Mutating an antibody against the molybdopterin synthase sulfur carrier subunit

The target is the molybdopterin synthase sulfur carrier subunit from leotiomyceta: MTPKPPAGHFNILYFASAGSYTSKNVEAFPAPLPLRKLFAMLEERYNGIRKSVLDHSLVTINLNYVDVPADNAEAGPDEVMIQEGDEVAIIPPVSSG

The starting antibody Fv, numbered sequentially along each chain: VH: EVQLVQSGAEVKKPGASVKVSCKASGYTLGDFTSHWVRQAPGQGLEWIGGIMLILDTPYYRRKFQGRVTMTADTSTSTVYMELSSLRSEDTAVYYCARTVFKTKRSPLSMTYWGQGTLVTVSS VL: DVQVTQSPSSLSASVGDRVTITCRSSQSLKSGGIRISLSWYLHKPGKAPQLLIYDASYRASGVPDRFSGSGSGTDFTLTISSLQPEDFATYYCLQATSNSNTFGQGTKVEIK

Modelled complex:
Amino acid sequence: MTPKPPAGHFNILYFASAGSYTSKNVEAFPAPLPLRKLFAMLEERYNGIRKSVLDHSLVTINLNYVDVPADNAEAGPDEVMIQEGDEVAIIPPVSSG
Amino acid sequence: EVQLVQSGAEVKKPGASVKVSCKASGYTLGDFTSHWVRQAPGQGLEWIGGIMLILDTPYYRRKFQGRVTMTADTSTSTVYMELSSLRSEDTAVYYCARTVFKTKRSPLSMTYWGQGTLVTVSS
Amino acid sequence: DVQVTQSPSSLSASVGDRVTITCRSSQSLKSGGIRISLSWYLHKPGKAPQLLIYDASYRASGVPDRFSGSGSGTDFTLTISSLQPEDFATYYCLQATSNSNTFGQGTKVEIK
Repeated sequence: MTPKPPAGHFNILYFASAGSYTSKNVEAFPAPLPLRKLFAMLEERYNGIRKSVLDHSLVTINLNYVDVPADNAEAGPDEVMIQEGDEVAIIPPVSSG
Repeated sequence: EVQLVQSGAEVKKPGASVKVSCKASGYTLGDFTSHWVRQAPGQGLEWIGGIMLILDTPYYRRKFQGRVTMTADTSTSTVYMELSSLRSEDTAVYYCARTVFKTKRSPLSMTYWGQGTLVTVSS
Repeated sequence: DVQVTQSPSSLSASVGDRVTITCRSSQSLKSGGIRISLSWYLHKPGKAPQLLIYDASYRASGVPDRFSGSGSGTDFTLTISSLQPEDFATYYCLQATSNSNTFGQGTKVEIK
């Protein structure tokens, strides 16, 4: 159960190795954000996170698994936007080794 | 290998409740989604709901909303489904099932299944 | 709600036959970024269901290569290239998101 994000923001929840890499459980970011830009935004803030964490992770928006487009994907009229108040989760696989 | 072992058969009267357990071995429940599926006599498979354990969030098919509760006890690697206000049409074999998350492609398919629990609702 | 329709509802076939089962879903035009997965299951009386195909076309571990899946969008097919005695069962497709799961009504494959 996480607190609501500040006005004009959405939250990212970091699980497992995502939490370790960022040293955070939750972080707020300005909304709106196109889903296609999520990984690039996180890479800018956390150098190396894309290869180390994000490329292997499931992503949810409000408990729905989403497919994150490639950074260079064409923006369309139906592209997914992360909106104010949304909760995004970064869920990497659990390593057993 | 993951194994799912369910509690034994139950006989209930209409209006009662039933709680079925599903214990997992081989992996912790905190990393996977658990589902419940039933099959009434002469009918197909019907999804009841599931619990997304890492997000600590259950979700239920609308038909069962208000009558079903799904919970997990991570200390015992066990998930539970409780169905209340039982009717004769709730007579079915109830299965727990579990997704595997080893790649991005696998988390929405039900890879491991329990042996089933017969619940009979009769007056 | 998503509706998932299999056809046929039943069929009779002989060992060695090629069997094709179709699954049509009502929900592809509005899935905008939300992941939707289609999987196929085999179910025999007295046994738990068994996953055959996940993500439309990927065989689950231990599933013989006579089983194949194909399709995209709203239309999906399970093919059994050469039916074996152990394949007489009821087959289900499942359309899934993270919080919504709908089985088709099933296709019973019976010995002729």

However plausible they look, the structures and binding effects here are computed, not measured.

Step 1. What does heavy-chain F101H do to the starting design, our first reference?

Prediction: Little changes. Histidine keeps phenylalanine's contacts with target L58 and P93, and trades P92 for a hydrogen bond to the I91 backbone. Either flat ring seems to suit this patch. Only a predicted gain replaces the reference, so the mutation is not carried forward.

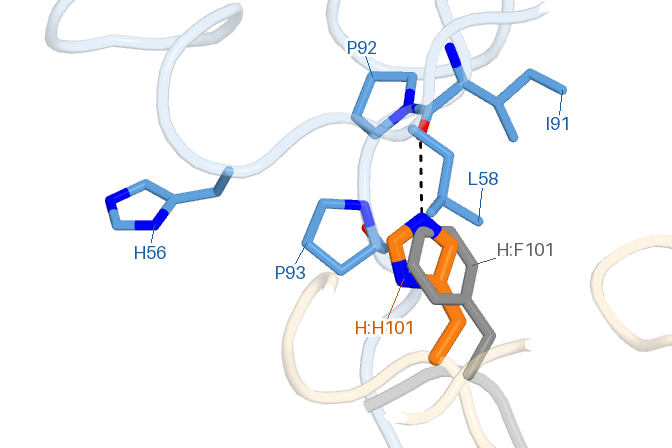
Heavy-chain F101H near target L58, I91, P92 and P93, with the old side chain gray, the new one orange and target residues blue. In every panel, a dashed line is a polar contact in that particular model; the text goes by what most predictions agree on, which may be fewer bonds.

Step 2. How does light-chain G32V/S98A fare?

Prediction: It comes out level. Valine meets target D78, where glycine grazed V80. Alanine still touches target Y65 but lacks serine's hydroxyl for bonding to the L63 and Y65 backbone. Light-chain G33 and N99 also lose hydrogen bonds, so these polar links appear dispensable or compensated.

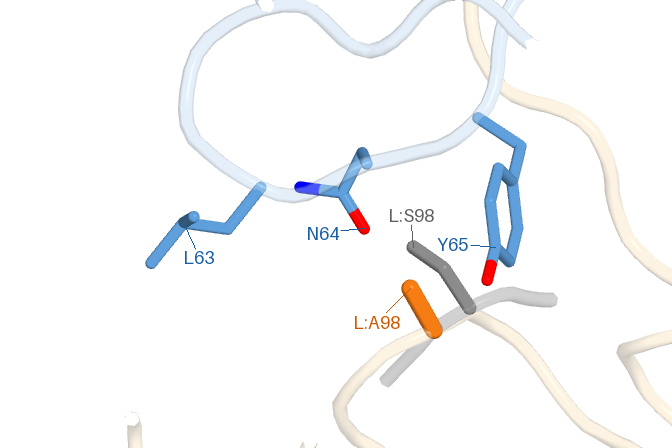
Light-chain S98A beside target L63, N64 and Y65.

Step 3. What about a larger side chain, light-chain I34W?

Prediction: Neither gain nor loss. Isoleucine rests against target N64, and tryptophan additionally reaches I61, V66 and V80. There is apparently room for bulk, but covering more surface brings no computed benefit.

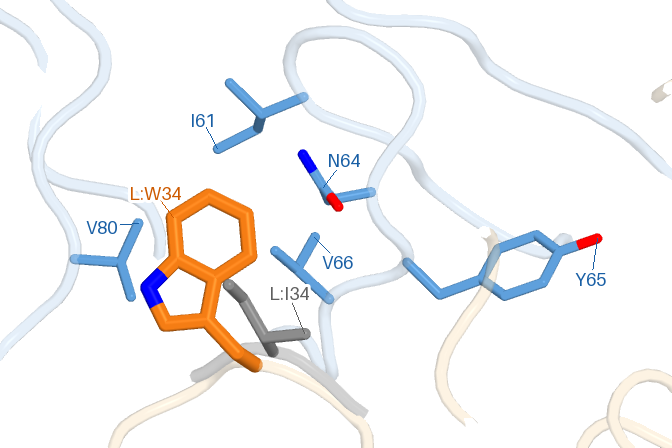
Light-chain I34W with target I61, N64, V66 and V80.

Step 4. What happens with heavy-chain T57M and light-chain G33Y?

Prediction: The pair ties with the reference. Methionine touches target L63 as threonine did. Tyrosine preserves glycine's backbone hydrogen bond with target D67 and adds contact with I61, V66 and V80. Heavy-chain L55 meanwhile leaves target L63, which may offset the additions.

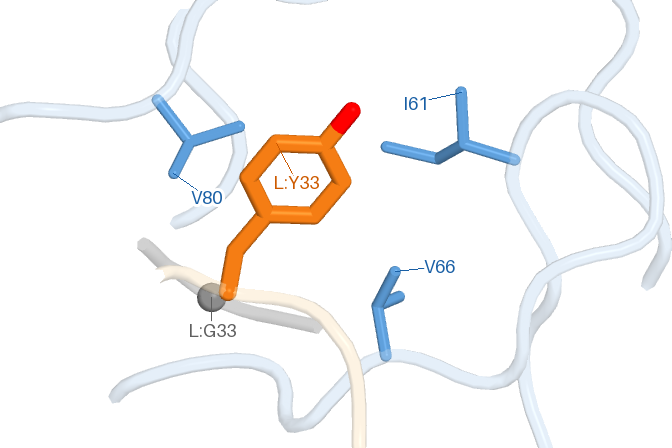
Light-chain G33Y near target I61, V66 and V80.

Step 5. What comes of adding aspartates through heavy-chain I54D and light-chain N99D?

Prediction: A large loss. The isoleucine lay against target F15, and the asparagine hydrogen-bonded to N64. The variant cannot be placed reliably, so its contacts are unknown. A charge beside that nonpolar ring is plausibly costly, though either mutation could be responsible.

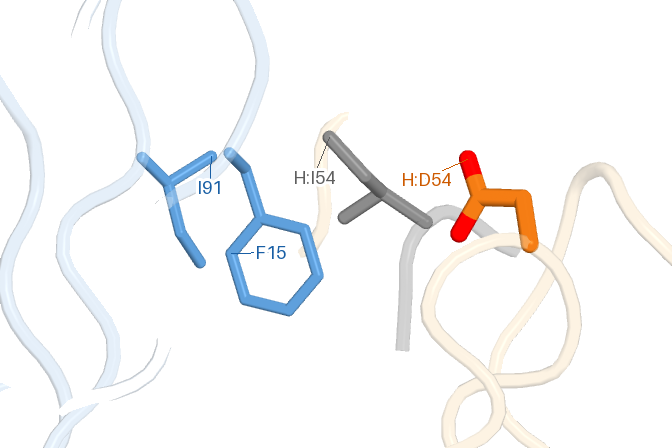
Heavy-chain I54D with target F15 and I91.

Step 6. Does heavy-chain M52F make a difference?

Prediction: No appreciable one. Phenylalanine sits against target Y65 just as methionine does, suggesting that either sizeable nonpolar side chain can cover this ring.

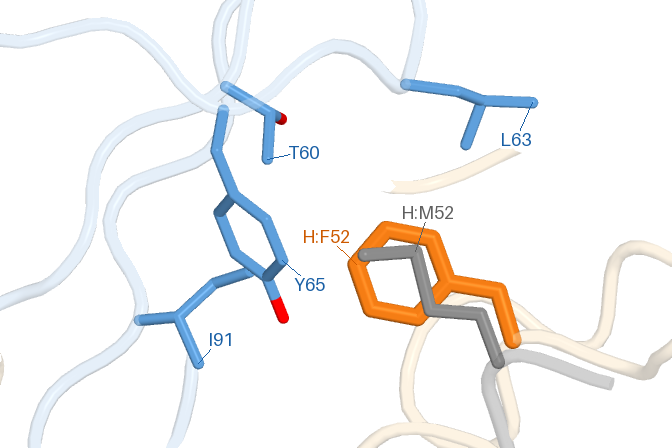
Heavy-chain M52F near target T60, L63, Y65 and I91.

Step 7. What follows from replacing glycines with heavy-chain G30N and light-chain G32S?

Prediction: Binding holds steady. Heavy-chain position 30 has no stable target contact before or after, and the serine only skims target V80, as glycine did. The starting design remains the reference.

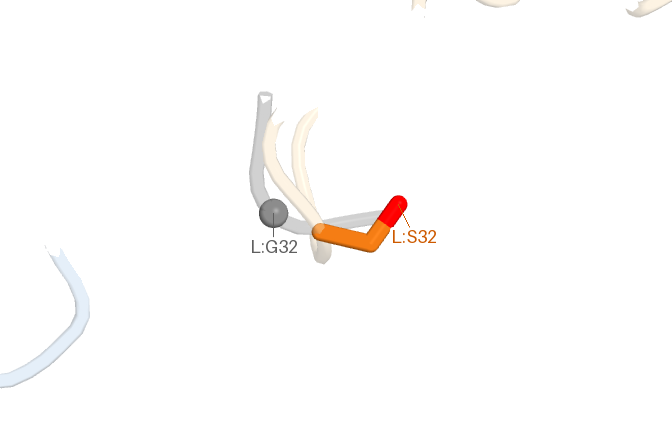
Light-chain G32S, with no target residue near enough to draw.

Step 8. How do heavy-chain T57D and light-chain R35S compare with the reference?

Prediction: They bring a large loss. The arginine lay along target Y65, bonded to it backbone to backbone, and formed a salt bridge with D67. The threonine touched target L63. No dependable pose emerges for the variant. Serine cannot make the salt bridge, and aspartate puts charge beside a leucine, so both may contribute.

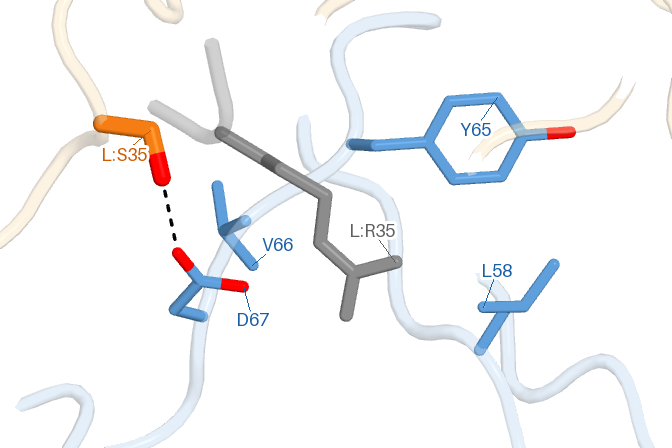
Light-chain R35S with target L58, Y65, V66 and D67.

Step 9. What is the effect of heavy-chain L108R?

Prediction: A loss. Leucine leans on target Y65, while with arginine the binding arrangement becomes uncertain. This spot probably prefers a compact hydrophobic group to a long, charged one.

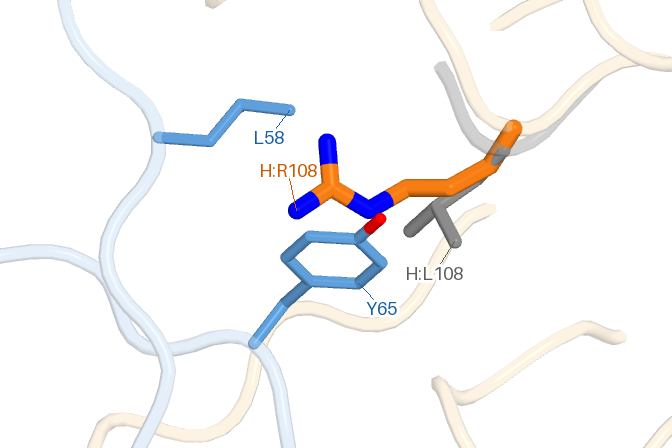
Heavy-chain L108R beside target L58 and Y65.

Step 10. And heavy-chain L55F?

Prediction: A large gain. Phenylalanine retains leucine's contacts with target F15 and L63 and extends to A89 and I91. Its broad ring seems to fit the hydrophobic face of the target's strands more fully. This variant becomes the reference.

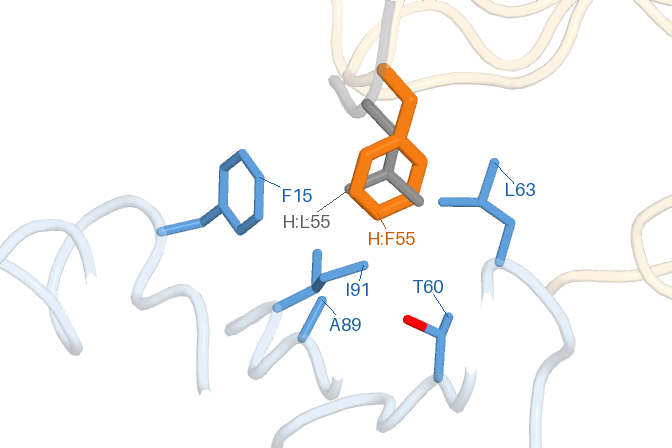
Heavy-chain L55F with target F15, L63, A89 and I91.

Step 11. Where do heavy-chain F101K and light-chain I34N lead?

Prediction: To a large loss. In the reference, the phenylalanine covers target L58, I91, P92 and P93, and the isoleucine meets N64. The variant has no trustworthy placement. Lysine looks poorly matched to that nonpolar patch, but its effect cannot be separated from the asparagine's.

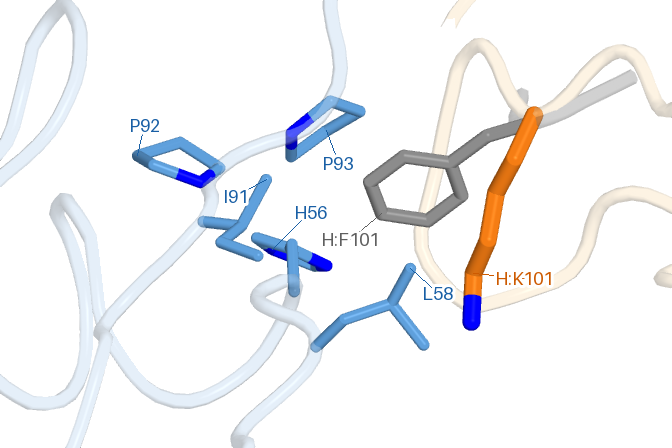
Heavy-chain F101K, laid onto the earlier design's pose, near target L58, I91, P92 and P93.

Step 12. What does heavy-chain L29G/D31F do?

Prediction: It yields a gain. Glycine gives up leucine's contact with target V94. Phenylalanine, replacing an aspartate that only brushed V94, engages that residue along with target F15, A16 and I91. Exchanging charge for a ring plausibly suits this surface, although neither mutation is tested alone. Both join the reference.

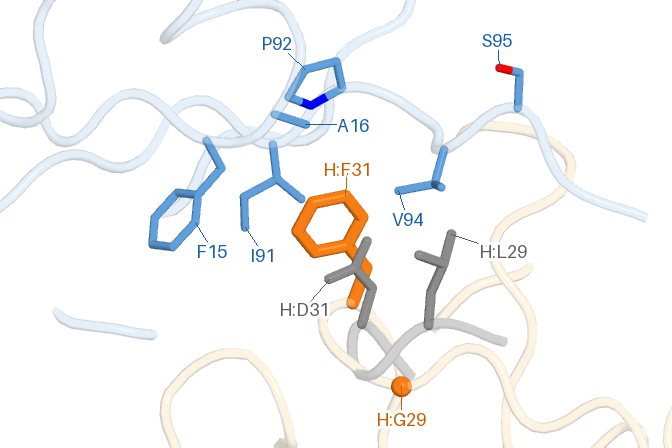
Heavy-chain L29G/D31F with target F15, A16, I91 and V94.

Step 13. How does heavy-chain M52V turn out?

Prediction: The loss is large. Valine hardly reaches target Y65, which methionine covered. The neighbors also rearrange: heavy-chain F32 picks up target L58, Y65 and I91, while heavy-chain F31 leaves target F15, A16 and I91. Since phenylalanine is tolerated at position 52, the likely requirement is reach.

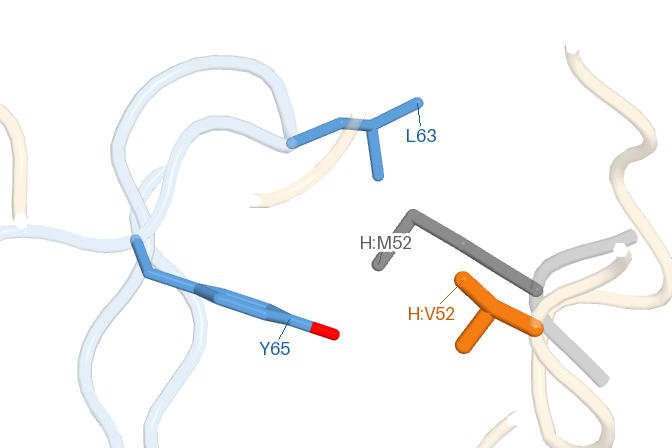
Heavy-chain M52V beside target L63 and Y65.

Step 14. What about heavy-chain F31M with light-chain S98R?

Prediction: A large loss results. Methionine keeps only target I91 from the phenylalanine's patch, and heavy-chain F101 loses contact with that residue. Arginine shifts serine's packing and hydrogen bonding from target Y65 to L63. Reduced hydrophobic cover or the arginine's bulk and charge could be to blame.

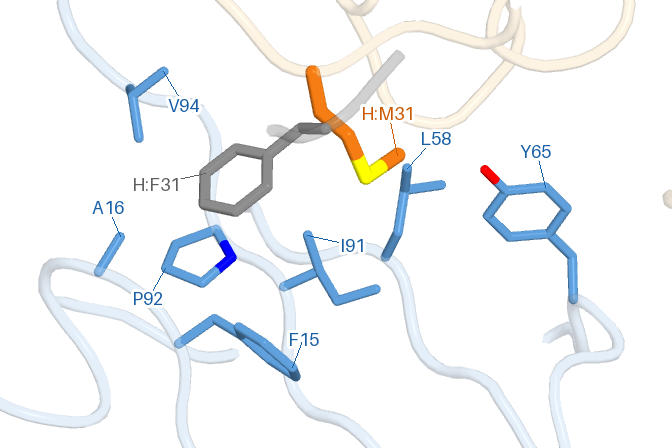
Heavy-chain F31M near target F15, A16, I91 and V94.

Step 15. What happens with heavy-chain G30N/F32L?

Prediction: A gain. Neither old residue holds a stable target contact. Now asparagine touches target V94 and hydrogen-bonds to its backbone, while leucine meets L58. Heavy-chain P107 adds target Y65, although heavy-chain F31 leaves target F15, A16 and I91. Heavy-chain G30N made no steady contact in step 7, so its role probably depends on the surrounding loop. The reference takes both mutations.

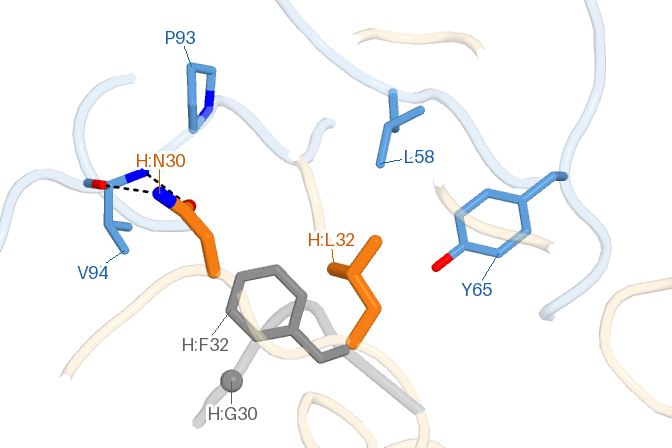
Heavy-chain G30N/F32L near target L58, Y65, P93 and V94, with the old binder laid onto the new pose.

Step 16. How do heavy-chain K104H and light-chain S98L fare?

Prediction: Together they give a loss. Lysine bonded to the backbone of target D55 and touched H56, whereas histidine merely grazes S57 and L58. Leucine contacts target L63, N64 and Y65 but forfeits serine's hydrogen bonds. Alanine shed those bonds without a net penalty in step 2, so leucine's size or the missing lysine seems a likelier cause.

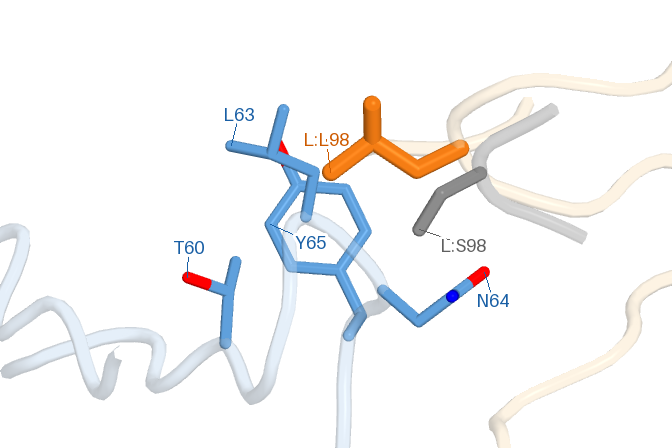
Light-chain S98L with target T60, L63, N64 and Y65.

Step 17. What does heavy-chain L32W/F101I bring?

Prediction: A large loss. Tryptophan drops leucine's contact with target L58 and finds no lasting substitute. Isoleucine keeps target L58 and P93 and adds a backbone hydrogen bond with V94, but misses S57 and P92. Heavy-chain N30 also releases target V94. Both replacements are hydrophobic, which suggests a mismatch of shape at one or both sites.

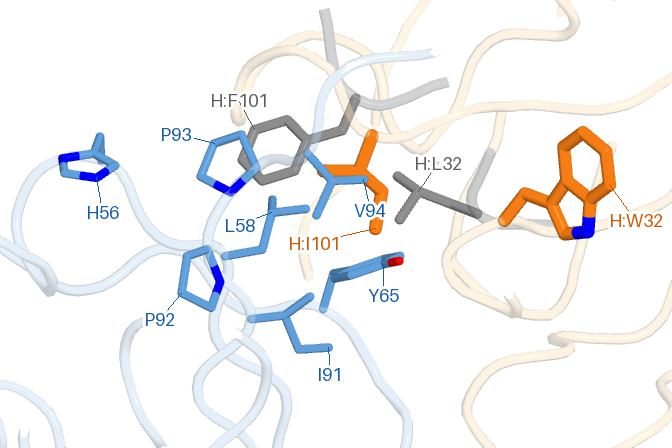
Heavy-chain L32W/F101I near target L58, P92, P93 and V94.

The best design overall is the reference from step 15. It carries heavy-chain L29G/G30N/D31F/F32L/L55F with an unchanged light chain, and shows a confidently modelled interface and a large predicted gain over the start.

Its sequence: VH: EVQLVQSGAEVKKPGASVKVSCKASGYTGNFLTSHWVRQAPGQGLEWIGGIMLIFDTPYYRRKFQGRVTMTADTSTSTVYMELSSLRSEDTAVYYCARTVFKTKRSPLSMTYWGQGTLVTVSS VL: DVQVTQSPSSLSASVGDRVTITCRSSQSLKSGGIRISLSWYLHKPGKAPQLLIYDASYRASGVPDRFSGSGSGTDFTLTISSLQPEDFATYYCLQATSNSNTFGQGTKVEIK

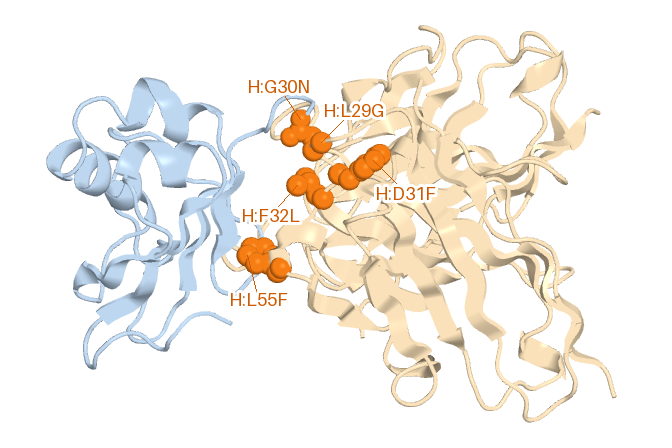
The final complex, with the target pale blue, the binder pale orange and side chains that differ from the start as orange spheres.

For this target, the predictions favor well-fitted hydrophobic cover. The clearest case is phenylalanine at heavy-chain 55, spanning target F15, L63, A89 and I91, with heavy-chain I54 alongside. Target Y65 is best served by methionine or phenylalanine at heavy-chain 52 and leucine at heavy-chain 108. Around target L58 and P93, a flat ring at heavy-chain 101 appears preferred. Heavy-chain N30 and L32 are favored as a pair, reaching target V94 and L58 from a loop that also carries heavy-chain G29 and F31.

On the polar side, the predictions favor keeping light-chain R35 against target D67, heavy-chain K104 against the target D55 backbone, and a small residue at light-chain 98, though this evidence comes from paired mutations. They argue against placing charge on the hydrophobic patches or shortening heavy-chain 52 to valine. Extra bulk at light-chain 32 to 34 is tolerated but brings no predicted gain.